The target is an HTH arsR-type domain-containing protein from Bacteroidota, possibly a single domain of it.

Target sequence: MVHTASFNNSIGFDEDLKIASSILRALAHPLRFKILNFINENDSVNVYSIYSVLNLDQSITSQQLRILREAGVVYTKRKGKEIFYSLQISQLKKIAEILSYFEKT

Starting nanobody (VHH), numbered sequentially along the chain: QVQLVESGGGLVQPGGSLRLSCAASGFNFELFYLYWVRQAPGKGPEWLSHMSPLSDDAKYTDSVKGRFTISRDNAKNTLYLQMNSLKPDDTAVYYCVALSIFDTSRLYWGQGTQVTVSS

Predicted complex (target, then binder):
Amino acid sequence: MVHTASFNNSIGFDEDLKIASSILRALAHPLRFKILNFINENDSVNVYSIYSVLNLDQSITSQQLRILREAGVVYTKRKGKEIFYSLQISQLKKIAEILSYFEKT
Amino acid sequence: QVQLVESGGGLVQPGGSLRLSCAASGFNFELFYLYWVRQAPGKGPEWLSHMSPLSDDAKYTDSVKGRFTISRDNAKNTLYLQMNSLKPDDTAVYYCVALSIFDTSRLYWGQGTQVTVSS
Repeated sequence: MVHTASFNNSIGFDEDLKIASSILRALAHPLRFKILNFINENDSVNVYSIYSVLNLDQSITSQQLRILREAGVVYTKRKGKEIFYSLQISQLKKIAEILSYFEKT
Repeated sequence: QVQLVESGGGLVQPGGSLRLSCAASGFNFELFYLYWVRQAPGKGPEWLSHMSPLSDDAKYTDSVKGRFTISRDNAKNTLYLQMNSLKPDDTAVYYCVALSIFDTSRLYWGQGTQVTVSS
């Protein structure tokens, strides 16, 4: 990641770049990309749906979801006995804004 | 599951206007590229316009630029195509198409809506 001192020294811009870097690291894995696409195509899903439909190991799926949640790109809601995962649109928008800034320079 | 349903087509005289709608359900509308595509009888598909995900940027092919306007309402999960100054050459079935930012190998198509421009 290019250091923010080269482009913009504002504190808000520096924080956006750190957030973008964390999100990009979470997305830099083929399996996590596949899981994100499944959630994207189904709006909100439980863990069972993810690993059963995508034919993935349950333990590995849970580990990947933890990584995505810790990066802030997915969030959870309890619905009865089940936990459902949804995409965190606000975090993904931060990526798009930062990439757009670099394209303008 | 990605579901797209177009509406708003019909018969209109040259110079007239129509507004097409594409109702989307079952997915995160904001994270898809959204297209309008038309197919006239005996011709291949023509990709008219699209909007990128997470952006208000709109792109148009030359044949419709200035006459057609693509827009979306994320709260209603709906894509629109405002068509003005319609010509007989615009007669076609119009399709809404969606492409996930996470999977560029799979397109989702609506059923299409017929637009007929004739006097």

Every structure and every effect on binding described here is a computed prediction, and none has been measured.

The first trial is N28M. The binder's Asn28, in CDR1, hydrogen bonds to the backbone of target Ile39 and Asn40, bonds further with Asn40, and lies against Leu87. If I had to sum up the prediction for N28M in a word, it'd be worse. The variant has no reliable placement on the target, probably because methionine cannot supply the hydrogen bonds of a side-chain amide.

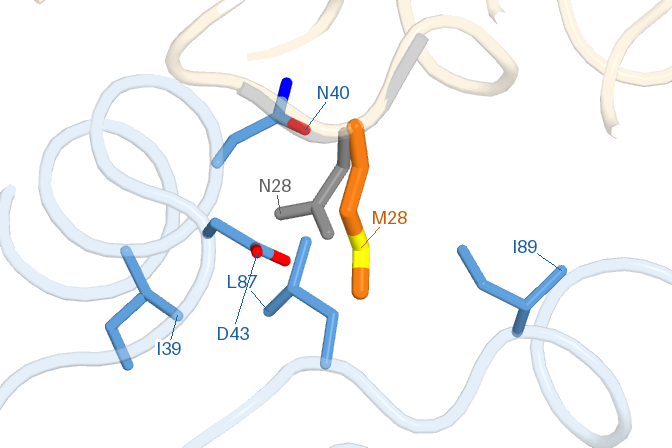
N28M near target Ile39, Asn40 and Leu87, with the old side chain gray, the new one orange and target residues blue. The close-ups each come from a single predicted structure, whose polar contacts are dashed; the text follows the consensus of the predictions, so the two can differ.

Next is L31V, also in CDR1. Leu31 rests on target Asn40, Leu87, Ile89 and Leu92, and its backbone hydrogen bonds to Asn40. The predicted grip of the L31V variant loosens. Its position on the target becomes uncertain. Valine is hydrophobic too, but it is shorter and branches near the backbone, so it may not reach into this nonpolar patch.

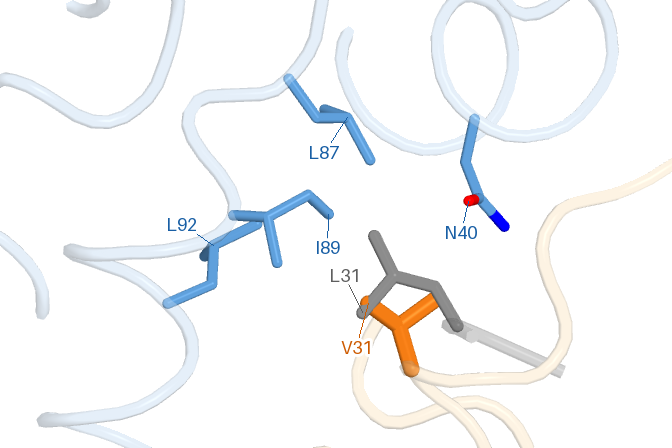
L31V with target Asn40, Leu87, Ile89 and Leu92.

L54R changes a CDR2 leucine that lies against Lys93 and Ala96 on a target helix. A quick pass on the prediction says it seems to hurt binding. No convincing complex emerges. In this design, giving up a nonpolar contact and bringing a positive charge near Lys93 may be the cost.

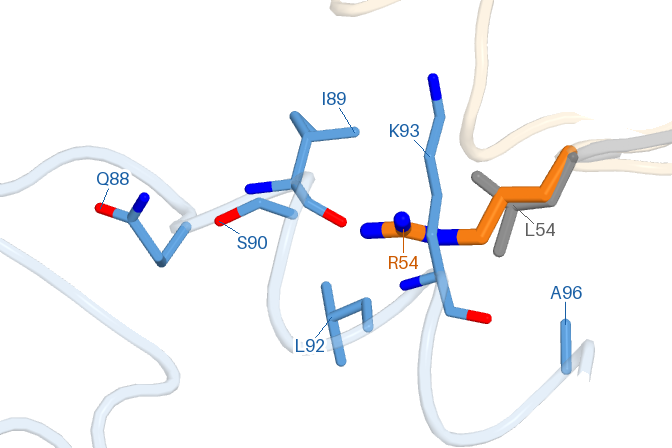
L54R laid onto the earlier design's pose, near target Leu92, Lys93 and Ala96.

F32Y adds a hydroxyl to the CDR1 ring that sits against target Asn40 and Glu41. In a word, the computed result is worse. The binding arrangement is left unresolved. Although its target neighbors are polar, the ring may occupy a space with no room or partner for a hydroxyl.

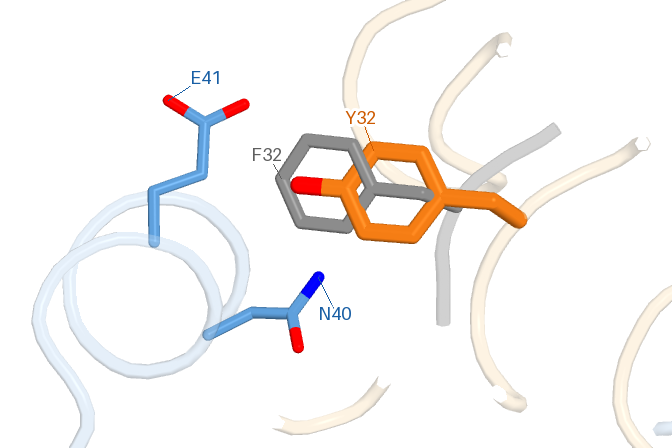
F32Y beside target Asn40 and Glu41.

F27H replaces another CDR1 phenylalanine, this one in contact with target Glu41. The variant's modelled hold on the target weakens, and it cannot be placed with confidence. Histidine is smaller and more polar, and may give less support to both the contact and the loop.

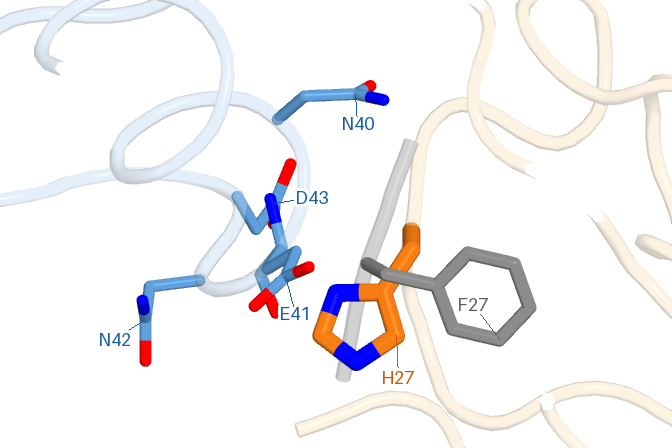
F27H near target Asn40, Glu41, Asn42 and Asp43.

L107R is in CDR3, where Leu107 has no lasting contact with the target. At a quick pass, it seems to help predicted binding a great deal. Arg107 makes no lasting contact either, and the binder's neighboring Arg106 loses its salt bridge to target Glu41, so the contacts do not explain the gain. An indirect effect on the loop's shape is possible. L107R is carried forward as the baseline.

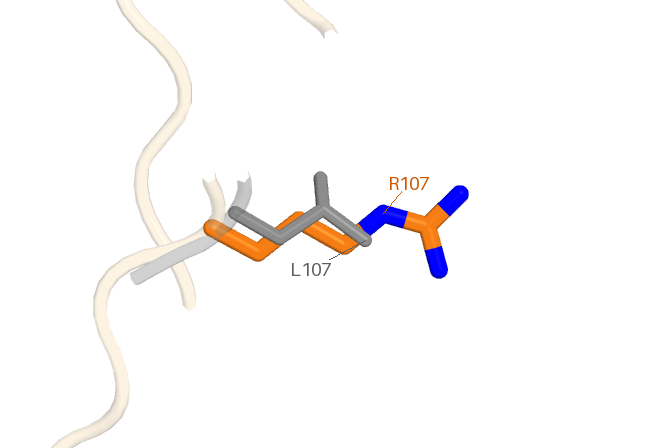
L107R, with no target residue close enough to be drawn.

S100V alters the CDR3 serine that hydrogen bonds to target Asn37 and Asn40. Summed up against the new baseline, the prediction is much worse. The variant finds no dependable binding position. Valine removes the hydroxyl and adds bulk, which probably leaves the two target amides facing a group that cannot bond with them.

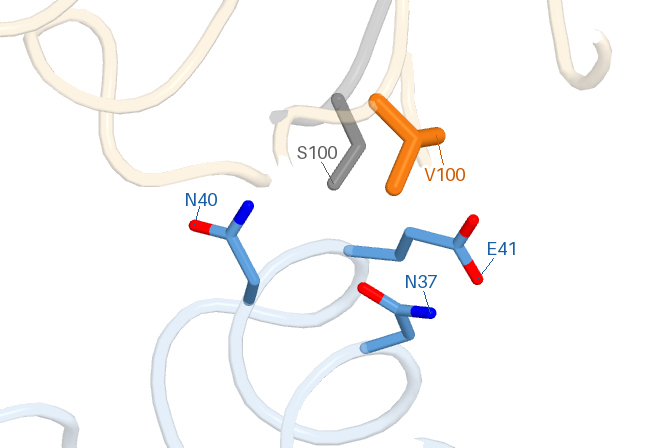
S100V with target Asn37, Asn40 and Glu41.

F102S changes the CDR3 ring that covers Phe33, Leu36, Asn37 and Asn40 along one target helix. The predicted grip loosens sharply, and no trustworthy complex remains to inspect. Serine is probably far too small to cover the nonpolar surface of Phe33 and Leu36.

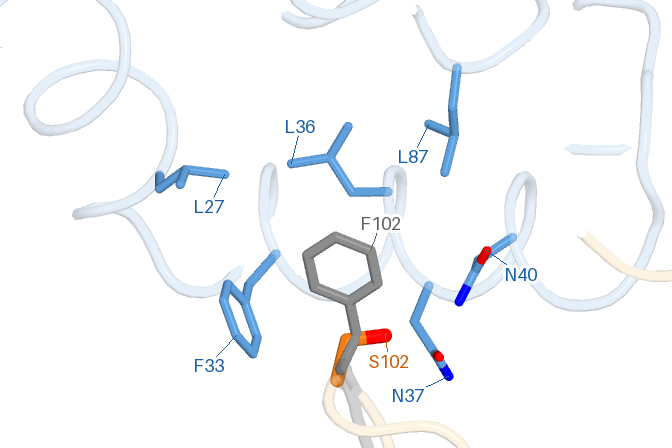
F102S laid onto the earlier design's pose, with target Phe33, Leu36, Asn37 and Asn40.

F102N puts an amide in place of the same ring, beside the same helix. On a quick pass, it seems to hurt computed binding badly. Again the placement is uncertain. Asparagine could in principle pair with the target's asparagines, but the two results together suggest that this position needs a broad hydrophobic face more than a hydrogen bonding group.

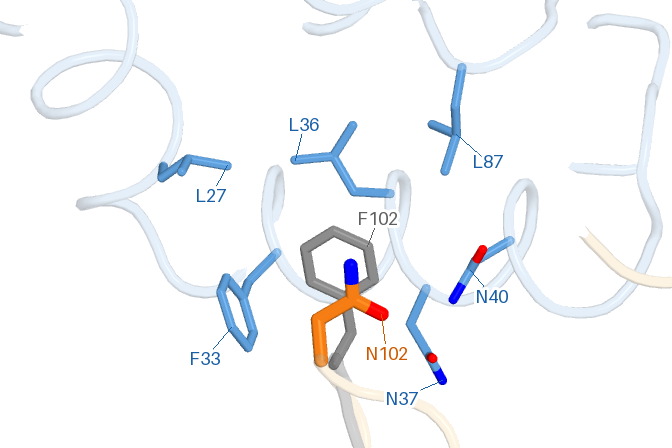
F102N laid onto the earlier design's pose, with target Phe33, Leu36, Asn37 and Asn40.

F32L returns to the CDR1 ring against target Asn40 and Glu41. If I had to sum up its prediction, it'd be far worse. The binder no longer settles clearly on the target. Leucine keeps the nonpolar character but loses the flat ring. Since tyrosine also falls short, the fit probably depends on phenylalanine's particular size and shape.

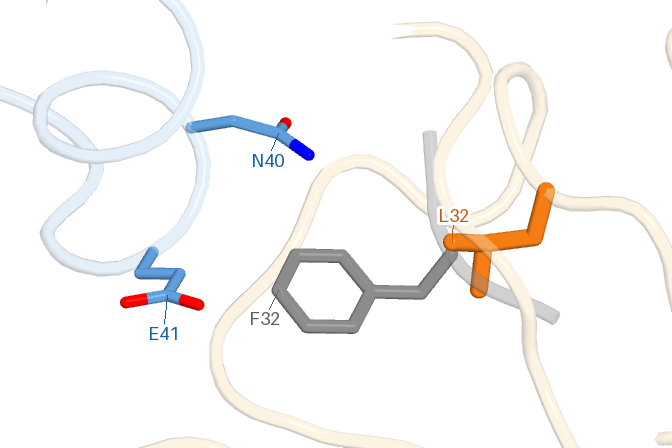
F32L beside target Asn40 and Glu41.

I101E replaces a CDR3 isoleucine that only grazes target Asn40. The variant's expected grip slackens greatly, with no credible binding arrangement. So slight a contact does not account for the loss. A carboxylate may be costly in partly enclosed surroundings, or may disturb the loop between the binder's Ser100 and Phe102.

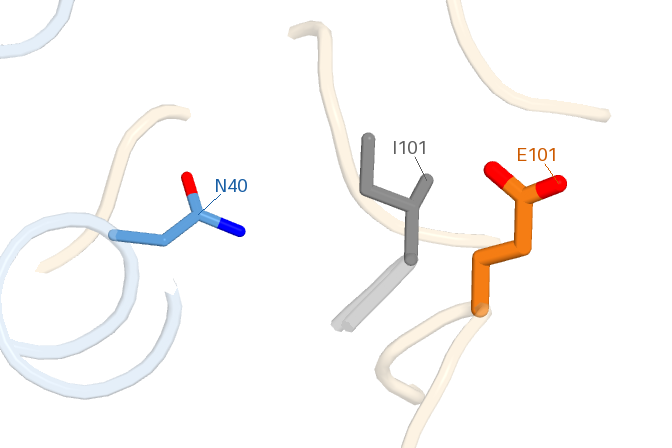
I101E laid onto the earlier design's pose, near target Asn40.

E30M changes the CDR1 glutamate that forms a salt bridge with target Lys93. A quick pass says it seems to hurt predicted binding severely. The complex is still defined here, with Met30 lying against target Ile89, but the salt bridge is gone. The nonpolar contact apparently cannot make up for the charge pair.

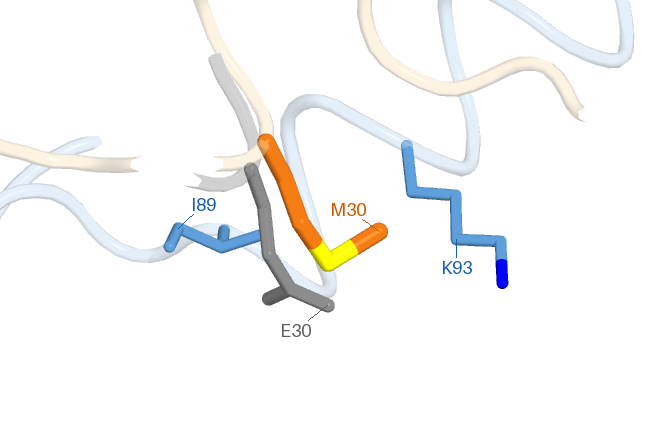
E30M with target Ile89 and Lys93.

I101L swaps the isoleucine at the fringe of target Asn40 for its isomer. In a word, the prediction is neutral. Leu101 brushes Asn40 just as lightly, and the binder's Leu54 picks up a contact with target Leu92 without evident benefit. Set beside I101E, this suggests that nonpolar character matters more here than branching. The baseline keeps isoleucine.

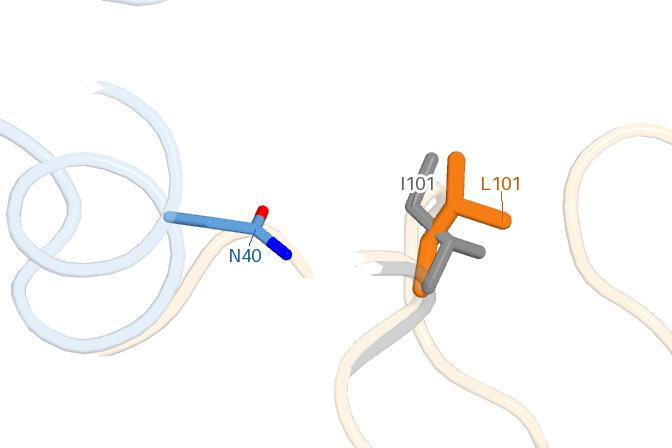
I101L near target Asn40.

L54R is now tried on the baseline carrying L107R, where Leu54 still lies against target Lys93 and Ala96. The modelled grip of this variant tightens greatly. Arg54 rests against target Glu97, where opposite charges may help, although no salt bridge is evident. Elsewhere, the binder's Asn28 gains a hydrogen bond to the backbone of target Asp43, its Leu31 reaches Lys93, and its Pro53 meets Ala96.

The same replacement is unfavorable in the starting design, and the only sequence difference is at position 107. Arginine's value therefore depends on its background, perhaps because Arg107 steadies an arrangement in which Arg54 can reach Glu97. The baseline now carries L54R/L107R.

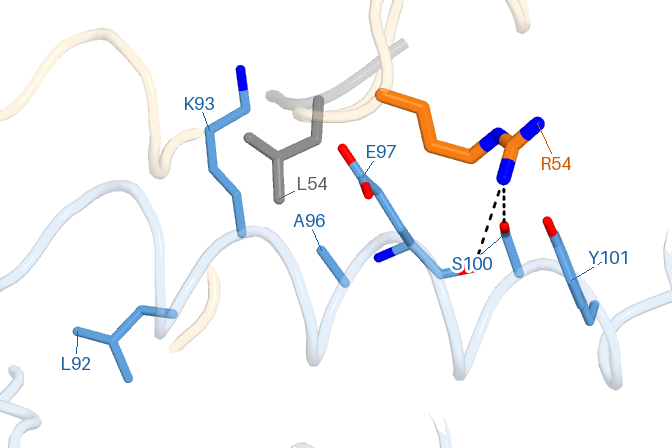
L54R with target Leu92, Lys93, Ala96 and Glu97.

G26S adds a small side chain in CDR1, where Gly26 skims target Glu41, Asn42 and Asp43. On a quick pass, it seems neutral for predicted binding. Ser26 stays just as marginal to those three residues, suggesting that this edge has room for a hydroxyl but offers it no useful partner. The baseline is unchanged.

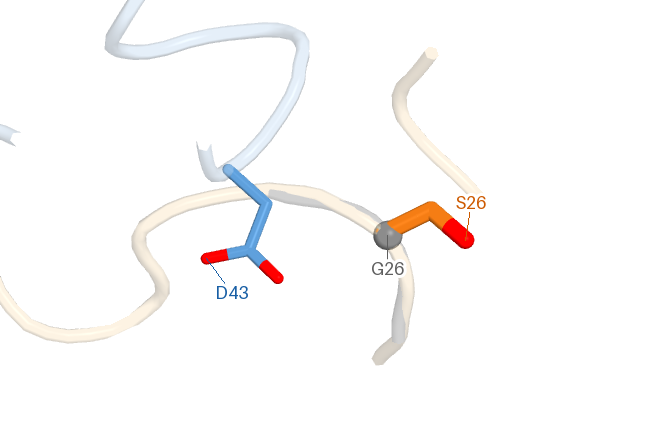
G26S near target Asp43.

F27R puts a positive charge in place of the ring against target Glu41. Summed up, the computed outcome is much worse. The variant has no well-defined position on the target. With Glu41 and Asp43 nearby, arginine looks attractive on charge alone, but as with histidine, losing the nonpolar ring probably costs more than a polar interaction can repay.

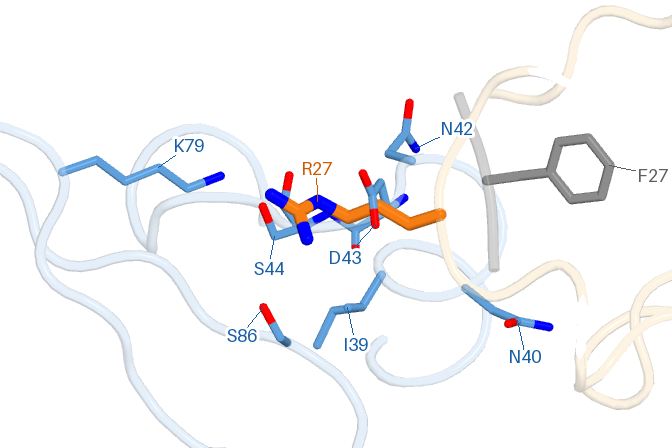
F27R laid onto the earlier design's pose, near target Ile39, Asn40, Asn42 and Asp43.

E30R reverses the charge of Glu30, which in this baseline lies against target Ile89 and Lys93 and keeps its salt bridge to the lysine. The predicted grip loosens drastically, and the placement becomes unreliable. Arginine would turn an attraction into a repulsion. Together with E30M, this points to the negative charge as the useful feature.

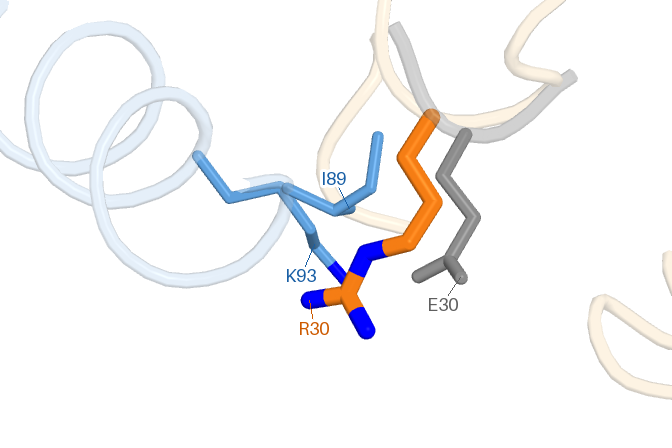
E30R laid onto the earlier design's pose, with target Ile89 and Lys93.

R54F puts an aromatic ring in place of the CDR2 arginine resting against target Glu97. A quick pass says it seems to hurt modelled binding. Phe54 contacts Ala96 instead, and three other binder contacts disappear: Asn28 with target Ile89, Leu31 with Leu92, and Pro53 with Ala96. With Arg107 present, both nonpolar residues tried at position 54 trail arginine, plausibly because neither engages Glu97. Arg54 stays.

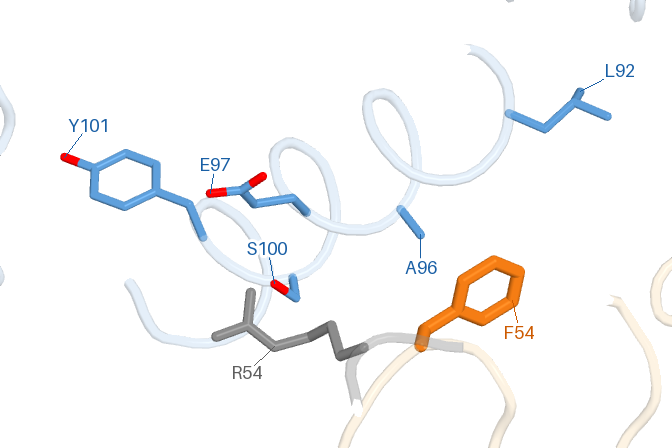
R54F with target Leu92, Ala96 and Glu97.

F27Y adds a hydroxyl to the CDR1 ring against target Glu41. If I had to give the prediction one word, it'd be worse. Tyr27 keeps the Glu41 contact and the binder's Ile101 gains one with target Ala96, so the contacts do not explain the decline. All three replacements at position 27 are more polar than phenylalanine, which suggests that a purely nonpolar ring suits it best.

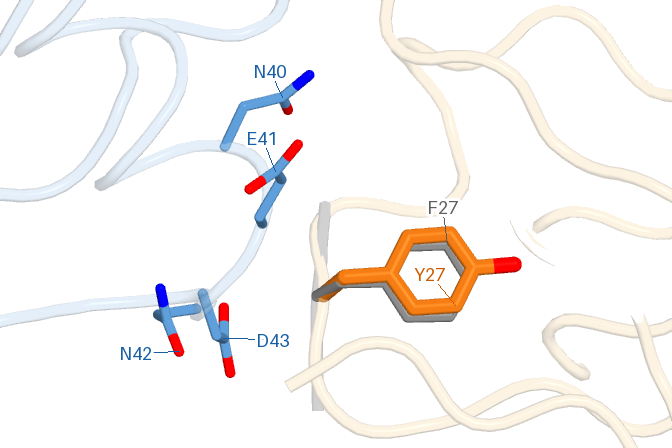
F27Y near target Asn40, Glu41, Asn42 and Asp43.

The best design overall is L54R/L107R, whose interface is confidently modelled and whose predicted binding is far better than that of the starting design.

Final sequence: QVQLVESGGGLVQPGGSLRLSCAASGFNFELFYLYWVRQAPGKGPEWLSHMSPRSDDAKYTDSVKGRFTISRDNAKNTLYLQMNSLKPDDTAVYYCVALSIFDTSRRYWGQGTQVTVSS

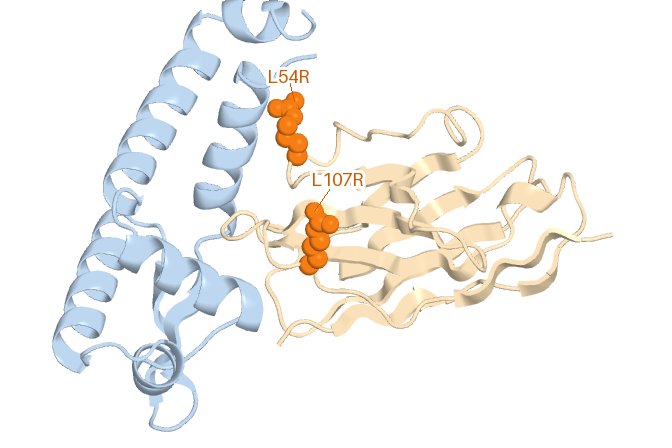
The whole final complex, with the target pale blue, the binder pale orange and the side chains that differ from the start as orange spheres.

The predictions favor a binder that surrounds target Asn40 with precise polar contacts and covers the nonpolar surfaces on either side. The polar contacts come from the binder's Asn28, which bonds to the backbone of target Ile39, Asn40 and Asp43, and its Ser100, which bonds to Asn37 and Asn40. For nonpolar cover, they favor a large ring at binder position 102, over target Phe33 and Leu36, and a full-length leucine at 31, against Leu87, Ile89 and Leu92. Beside target Glu41, phenylalanine is preferred at both 27 and 32. The binder's Gln1, Val2 and Tyr108 also contact Glu41, but no trial tests them.

Along the target helix carrying Lys93 and Glu97, the predictions favor complementary charges: glutamate at binder position 30 and arginine at 54. The latter helps only in the design that already has Arg107, whose own benefit has no direct contact to explain it, so the two are best kept together. Position 26 tolerates serine and position 101 tolerates leucine, neither with a predicted gain.

The predictions disfavor nonpolar replacements at binder positions 28 and 100, shortening Leu31, small polar residues at 102, and removing or reversing the charge at 30. They also disfavor an acid at 101, tyrosine or leucine at 32, and added polarity at 27, even where the target's nearby acids seem to invite it.